# Designing a minibinder against an Aeromonas ChaN domain

How can a small protein hold a surface that mixes charged, aromatic and greasy side chains? Covering nonpolar groups releases water, but each polar group buried alongside them needs a new partner. This site posed that problem, with arginines and histidines lying among tryptophan, phenylalanine, methionine and proline, many of them in loops.

The target was a haem-binding uptake Tiki superfamily ChaN domain-containing protein from Aeromonas, possibly a single domain of it.

Target sequence: MTPVAAIREALLAGKLVGLGEPHWHPDFIRRQHSWLCDPALWGIMTDLVLECGNRRHQGLLDAWLTGQESWQGEPLTLVRLYPVWLDSCAFPAWMAPEFPALFSALRQSNLVRPEHMRLRVHLCEPLFEWQEMSPERWQQHNRGRDQALADYLLTLPQRGLVVLAGARHLLKAAGDPHFAQPTLGQLLEAARPGWLQVLHPWPIVDEKREEVRVCELAGIATADLYPHWPEHPPLETLIDRLVRVADRGREMRICPTLLAEPWRSRLLSRAHLLPAGMARQLQQWLA

Starting 65-residue binder: MREFTIEELLDIRNLRRFVQDNFGRSIDSMLDELKSRGLTPEQEEIIRKELNYIFDHGVFFFIDD

The predicted pose of the binder on its target:
Amino acid sequence: MTPVAAIREALLAGKLVGLGEPHWHPDFIRRQHSWLCDPALWGIMTDLVLECGNRRHQGLLDAWLTGQESWQGEPLTLVRLYPVWLDSCAFPAWMAPEFPALFSALRQSNLVRPEHMRLRVHLCEPLFEWQEMSPERWQQHNRGRDQALADYLLTLPQRGLVVLAGARHLLKAAGDPHFAQPTLGQLLEAARPGWLQVLHPWPIVDEKREEVRVCELAGIATADLYPHWPEHPPLETLIDRLVRVADRGREMRICPTLLAEPWRSRLLSRAHLLPAGMARQLQQWLA
Amino acid sequence: MREFTIEELLDIRNLRRFVQDNFGRSIDSMLDELKSRGLTPEQEEIIRKELNYIFDHGVFFFIDD
């Protein structure tokens, strides 16, 4: 079964589809982004929620996705969209070139499909002010984040909805043992049992299996994915399906256009919110 | 940059801090360094899987509780 077919099947069954992102895997992430634009989902997947999206910029994104050529009197270009995800969390994985490429692909896809089949994209980062952030407030914002995301998702259409989020956020039941706060997946399962269907990433370096496929969980244990966890709850309590991809590995890089102003200065102004080693690396990337 | 012994890196809290201090390096680069310092194949298997988890899930960001 292909990922697009699995998404389509779940949406037709009235499920919320959770697509787990494995951070820093460009091959996997590009494939996931291509599924969101596949014609087989037009009119079936009506709404997409992005974890990496600052709600303050929803109007800008809507203008982009409806094909407007100007915004507030100036040409509407891809670079003008950058605040949509860059003003979300200060997470370096979202500085990668896959994210501007996603928004370009979403606009192109919407422009070629019938208007009644156009995808709506929702930004779900809880509102905050960058100028008011300190390391302590930033940590507090992030602790409350999954609850705020769950509350927001529950206000959206209950059919035709897909969420793209970091894979740990979508874990059900026991959640992620490294975090005290419940995951988005735990909160959604508690609010609407059986609604969320989690497609969990399994990037594999074995190139003999070139095709991307959705696998059933039979014969696969949590310990096969996360042997280091202190306990291994049954995998079917955490996720619904595995997406196996022959993957060429991790790549930590940022989009080259971020070296230009105003993005360079904007990102550097947030370095104090990162752990010291990460701040140092960000400064080196943007030097 | 904090120096960790290999034994200390078997604790995921120390490994997470090692990743933070070495942010930008690949998993293979970090493991090659540790192998040159006497990392055993058994220790490598443990640390590699923990590094994969830390990177794939951004665990290095928010677990200083």
């Amino acid at each position: 079964m292909t990922p697009v077919a699995a998404i389509r099947e779940a949406l037709l069954a009235g499920k919320l589809v959770g697509l787990g992102e494995p951070h820093w895997h460009p091959d996997f992430i590009r494939r996931q982004h291509s599924w969101l634009c596949d014609p087989a989902l037009w009119g079936i997947m009506t709404d997409l929620v992005l974890e990496c999206g600052n709600r303050r910029h929803q109007g800008l994104l809507d203008a982009w996705l409806t094909g407007q050529e100007s915004w507030q009197g100036e040409p509407l270009t891809l670079v003008r969209l950058y605040p949509v995800w860059l003003d979300s969390c200060a997470f370096p994985a979202w500085m990668a070139p896959e994210f501007p490429a996603l928004f370009s692909a979403l606009r192109q896809s919407n422009l070629v499909r019938p208007e009644h089949m156009r995808l709506r994209v929702h930004l779900c980062e809880p509102l905050f002010e960058w100028q008011e952030m300190s390391p302590e407030r930033w940590q507090q914002h992030n602790r409350g984040r999954d609850q705020a995301l769950a509350d927001y998702l529950l206000t959206l259409p209950q059919r035709g909805l897909v969420v793209l989020a970091g894979a740990r956020h979508l874990l059900k039941a026991a959640g992620d043992p490294h975090f005290a706060q419940p995951t988005l997946g735990q909160l959604l399962e508690a609010a609407r049992p059986g609604w969320l269907q989690v497609l969990h990433p399994w990037p594999i370096v074995d190139e003999k299996r070139e095709e991307v496929r959705v696998c059933e969980l039979a014969g696969i244990a949590t310990a096969d994915l996360y042997p280091h966890w202190p306990e291994h709850p049954p995998l079917e309590t955490l996720i619904d399906r595995l997406v196996r991809v022959a993957d060429r590995g991790r790549e930590m890089r940022i989009c080259p256009t971020l070296l230009a102003e105003p993005w360079r200065s904007r990102l550097l102004s947030r370095a104090h919110l990162l752990p010291a080693g990460m701040a140092r690396q960000l400064q080196q990337w943007l030097a | 940059m904090r120096e960790f012994t290999i034994e200390e890196l078997l604790d995921i809290r120390n490994l997470r801090r090692f990743v933070q201090d070495n942010f930008g390096r690949s998993i293979d680069s970090m493991l090659d360094e540790l192998k040159s310092r006497g990392l055993t194949p058994e220790q490598e298997e443990i640390i590699r899987k923990e590094l994969n988890y830390i990177f794939d899930h951004g665990v290095f960001f928010f677990i200083d509780d």

All structures and binding changes here were predicted by computation, not observed in experiments. Each mutant was built on, and compared with, the best design up to that point, called the template.

## The aromatic loop

The F61Y mutant was assessed, and the predicted verdict was beneficial. In the binder's C-terminal loop, Phe61 had rested against target Ala90, Phe91, Leu274 and Met278. Tyrosine kept Phe91 and Met278, exchanged the other two for Pro92 and Ala93, and formed a hydrogen bond to target Trp24. A ring with a polar tip probably suited this partly polar patch, although its bonding partner varied in later models. F61Y entered the template.

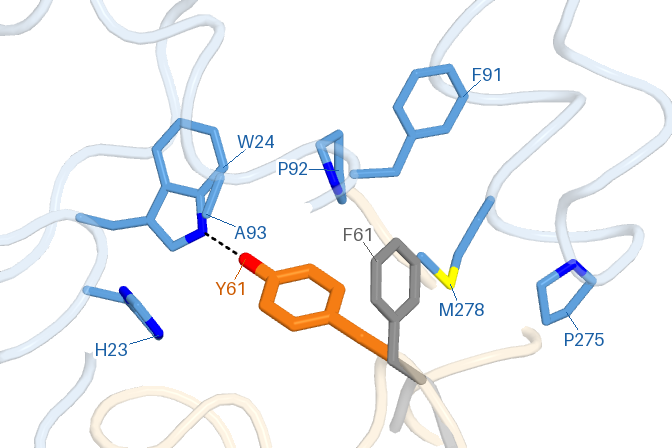
F61Y is shown with target Trp24, Phe91, Pro92 and Met278, with the old side chain gray, the new one orange and target residues blue. These views use one predicted model apiece and draw its polar contacts as dashes; a bond that most other predictions lack is treated as absent in the text.

## The fourth helix and the N-terminus

Applied together to the template, M1I and D56T were predicted to disfavor binding strongly. Binder Met1 had only grazed target Arg280. Asp56, in the binder's fourth helix, had made a backbone-to-backbone hydrogen bond with target His23, a hydrogen bond to His25 and a salt bridge with Arg250. The mutant could not be placed reliably on the target. Loss of the carboxylate was the likelier cause, but the pair did not separate the two effects.

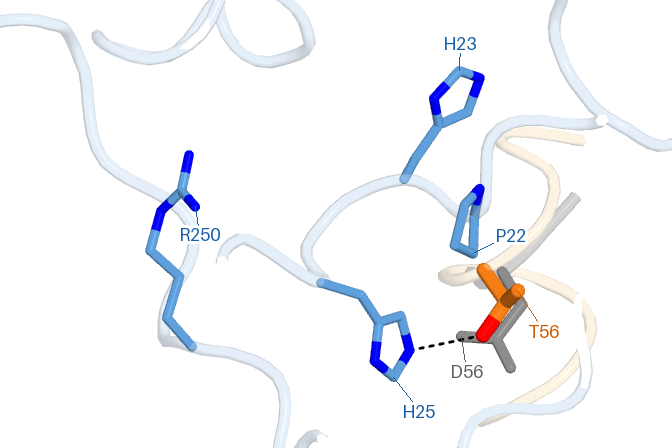
D56T is shown with target Pro22, His23, His25 and Arg250.

Against the template, the E50D mutant was expected to be a much weaker binder. Glu50, in the same helix, had lain against target His228, and with aspartate no dependable complex emerged. Aspartate keeps the charge but is one methylene shorter and less favorable in helices. Reach or helix stability may have mattered, though this contact alone hardly explained so large an effect.

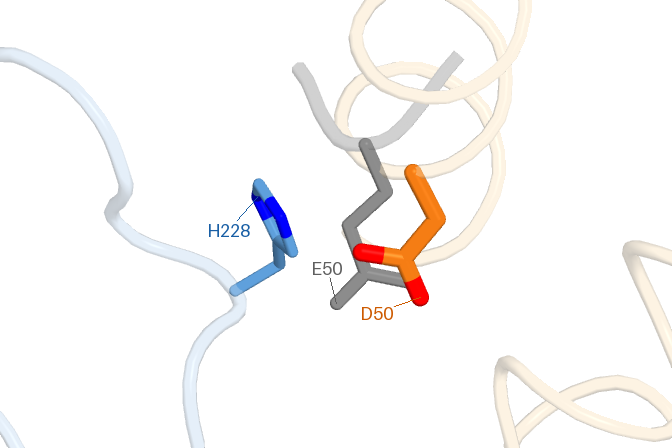
E50D is shown with target His228.

## The second helix and its adjoining loop

The F23L mutant showed greatly reduced binding in the model. Phe23, in a binder loop, had nestled among target Met252, Met278, Gln281 and Trp285. With leucine, the binder's position became uncertain. Leucine is also hydrophobic, so the patch seemed to need the breadth of a flat ring.

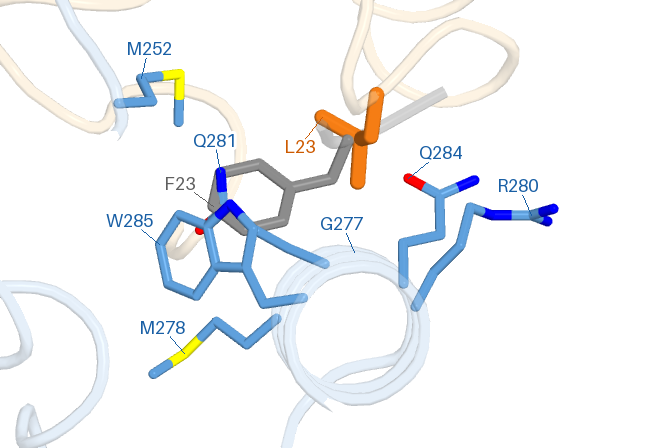
F23L is shown with target Met252, Met278, Gln281 and Trp285.

According to the prediction, R16L made the binder far worse at holding the target. From the binder's second helix, Arg16 had leaned on target His178 and hydrogen-bonded to its backbone. Leucine has no side-chain donor to replace that bond, which may explain why no trustworthy arrangement was found.

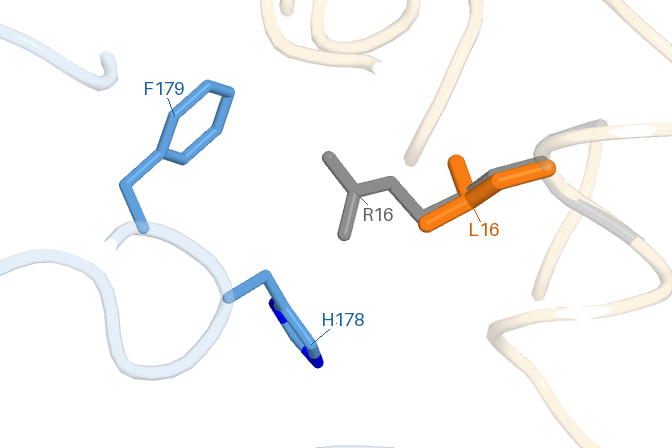
R16L, laid onto the earlier design's pose, is shown with target His178 and Phe179.

## The acidic tail and the fourth helix

For D64A, the computed verdict was detrimental. Asp64, near the binder's C-terminus, had formed a salt bridge with target Arg143, whereas alanine made no lasting contact. Binder Ile12, Glu50 and Tyr53 gained contacts with target Pro177, His178 and Asp176, respectively, but these apparently did not make up for the missing charge.

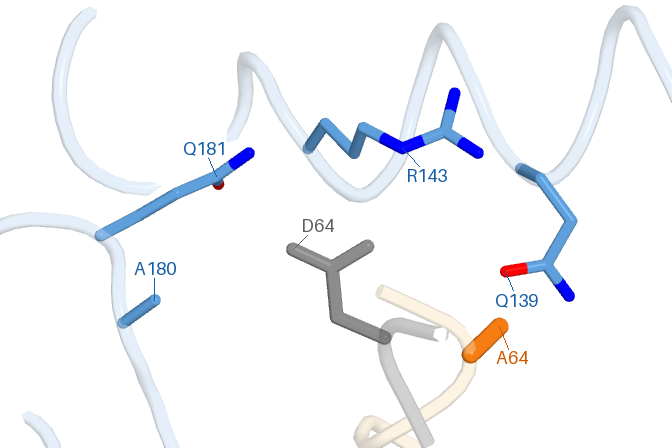
D64A is shown with target Gln139 and Arg143.

Introduced into the template, D56N was predicted to disfavor binding heavily. The complex could no longer be modelled with confidence, where binder Asp56 had engaged target His23, His25 and Arg250. Asparagine has nearly the same shape and can form hydrogen bonds, but it is neutral. This single mutation therefore suggested a need for negative charge, consistent with the earlier threonine mutant.

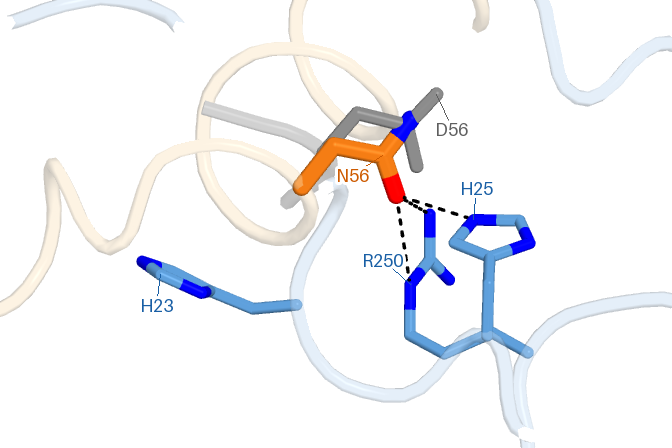
D56N is shown with target His23, His25 and Arg250.

Compared with the template, E50Y was probably the stronger binder, by prediction. Binder Glu50 had touched only target His228, while tyrosine covered both His228 and Pro227. Elsewhere, binder Phe23 picked up target Phe91. Aromatic rings sit well against proline and histidine, and the results with aspartate, glutamate and tyrosine together suggested that this position rewarded reach and surface. E50Y joined F61Y in the template.

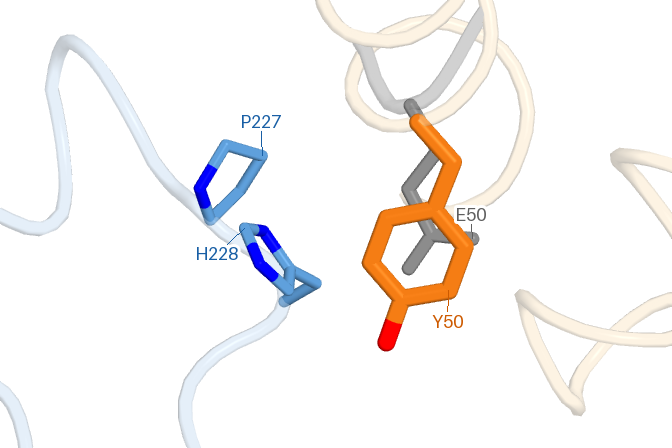
E50Y is shown with target Pro227 and His228.

## Contacts across the helices and the aromatic loop

The mutant combining N52L and Y61N showed sharply reduced predicted binding. Binder Asn52, in the fourth helix, had hydrogen-bonded to target Arg250 through both backbone and side chain. Binder Tyr61 had bonded to the backbone of target Ala90 and rested on Phe91, Leu274 and Met278. No credible docking remained. A polar side chain and an aromatic ring were removed at once, so either or both could have been responsible.

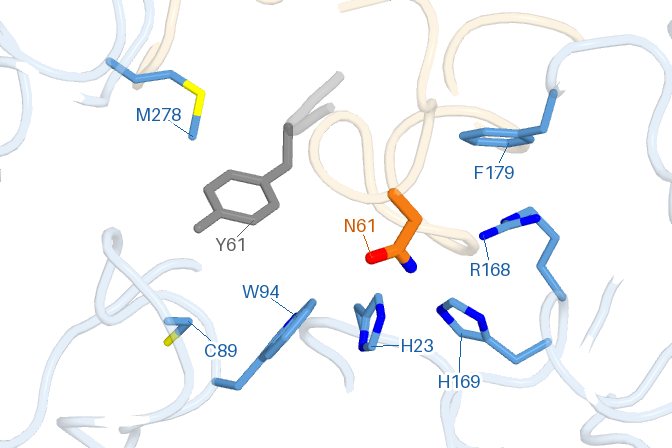
Y61N, laid onto the earlier design's pose, is shown with target His23, Cys89, Trp94 and Met278.

In the prediction, I12L with R16L left the binder much worse at holding the target. In the binder's second helix, Ile12 had touched target His178 and His228, and Arg16 had lain against His178. The mutant had no well-defined placement. R16L alone had done the same on the earlier template, so little could be concluded about I12L.

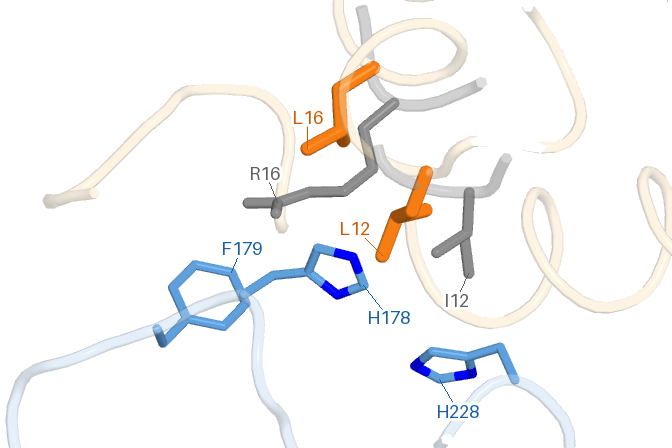
I12L and R16L are shown with target His178, Phe179 and His228.

The computed verdict on H57Q was unfavorable. His57, in the binder's fourth helix, had sat against target Arg168 and Tyr226. Glutamine kept both contacts and added a hydrogen bond to the Arg168 backbone. Binder Phe62 moved from target Gln139 to Phe179, and binder Ile63 met Gln139. These changes did not explain the decline, though a rigid ring may have fitted better than a flexible amide.

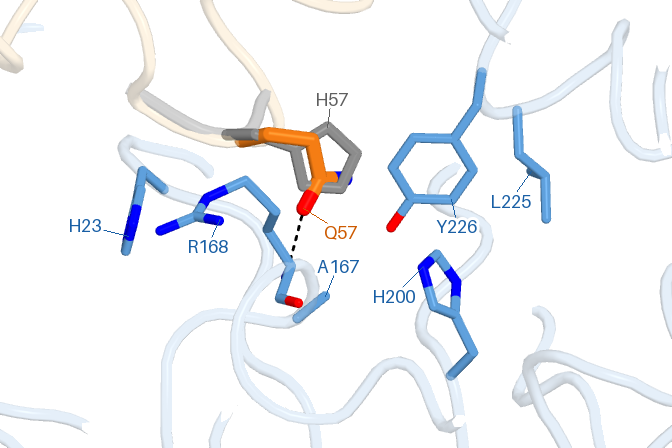
H57Q is shown with target Ala167, Arg168 and Tyr226.

## The binder's tail and loops

Placed in the template, D64E was predicted to be roughly neutral for binding. Binder Asp64 had touched target Arg143 and formed a salt bridge with it, while glutamate merely brushed Arg143 and Gln139. Binder Phe23 also shifted from target Phe91 to Pro92. Since alanine had fared worse, a nearby negative charge may have counted for more than an exact salt bridge. The template kept aspartate.

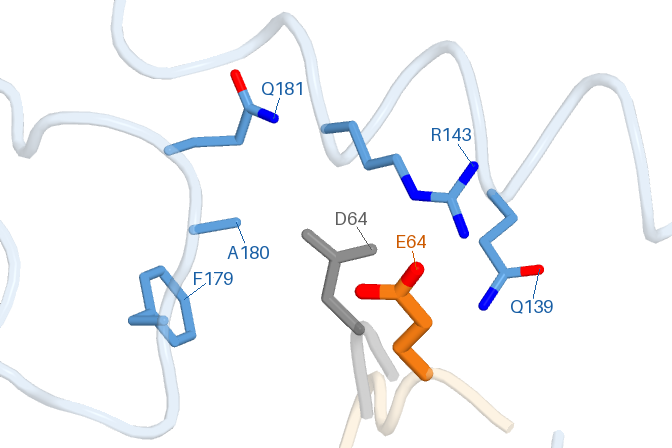
D64E is shown with target Gln139 and Arg143.

F23L, now made on the template containing Tyr50, was expected to be by far the weaker binder. This time the complex could be modelled: leucine kept target Phe91, Met278 and Gln281 but lost phenylalanine's contacts with Trp24 and Met252. Binder Asp21 gained a salt bridge with target Arg280, while binder Tyr53 and Phe62 lost target Pro227 and Gln139, respectively. Again, leucine seemed too small to span the patch.

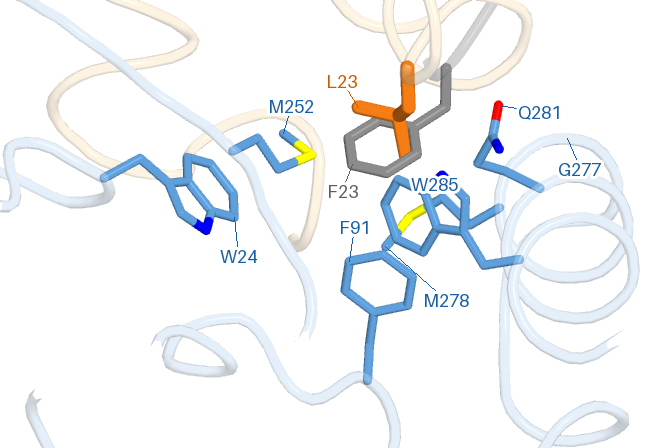
F23L is shown with target Trp24, Phe91, Met252, Met278 and Gln281.

The V59Y mutant showed reduced binding in the calculation. Val59, in the binder's C-terminal loop, had touched target Phe179, whereas tyrosine lay against His178. Binder Ile27 and Phe62 gained target Arg250 and Phe179, but binder Ile12, Tyr53 and Tyr61 lost target His178, Pro227 and Met278, respectively. The larger ring may have disturbed the surrounding fit.

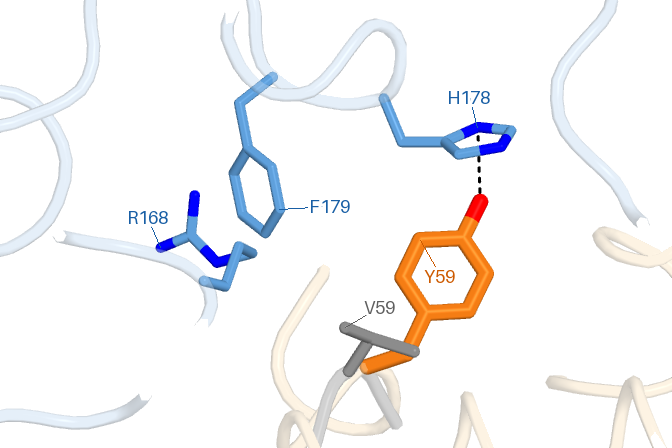
V59Y is shown with target Arg168, His178 and Phe179.

According to the prediction, M1F with F60Y made the binder better at holding the target. Binder Met1 had made no persistent contact, but phenylalanine settled on target Ala276 and Gly277. In the C-terminal loop, Phe60 had touched target Trp24 and Met278; tyrosine kept Met278 and hydrogen-bonded to Trp24. Binder Phe23 traded target Phe91 for Pro92, and binder Tyr53 lost target Pro227. Either the new nonpolar contact or the hydrogen bond could have helped, as neither mutation was tried alone. Both were kept.

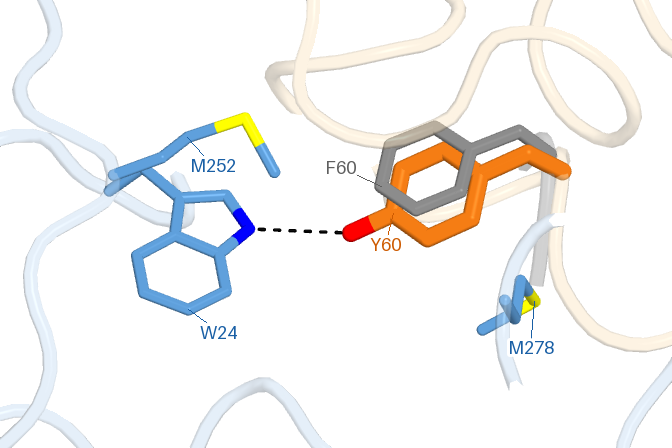
F60Y is shown with target Trp24, Met252 and Met278.

## The whole interface

The best design carried M1F, E50Y, F60Y and F61Y. It had a confidently modelled interface and was predicted to bind far better than the starting design.

Final binder: FREFTIEELLDIRNLRRFVQDNFGRSIDSMLDELKSRGLTPEQEEIIRKYLNYIFDHGVYYFIDD

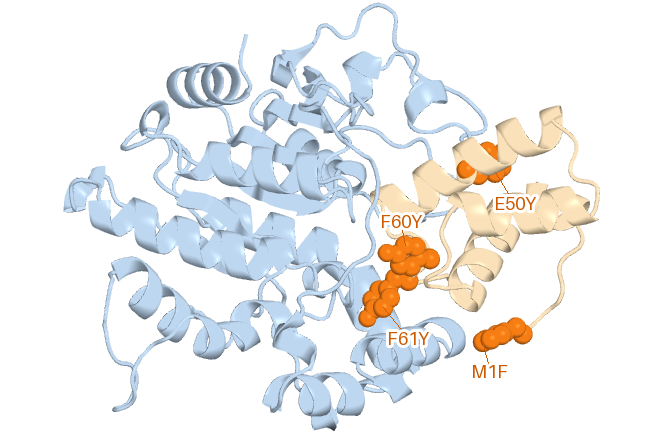
The whole final complex is shown with the target pale blue, the binder pale orange and the side chains that differ from the start as orange spheres.

The predictions favored a charged anchor supported by aromatic packing. The anchor was binder Asp56, facing target His25 and Arg250. Binder Phe23 supplied a broad ring for the patch around target Met252 and Met278, Tyr50 covered target Pro227 and His228, and Tyr61 lay against target Phe91 and Met278. Phe1 and Tyr60 were favored as a pair. Binder Asn52 and Tyr53 hydrogen-bonded to target Arg250 and Asp176, although neither was tested alone.

The predictions also favored arginine at binder position 16, histidine at 57, the compact valine at 59 and either acid at 64, near target Arg143. They argued against neutralizing position 56 or 64, shortening 50, putting leucine at 16 or 23, giving up the ring at 57, or placing a bulky ring at 59.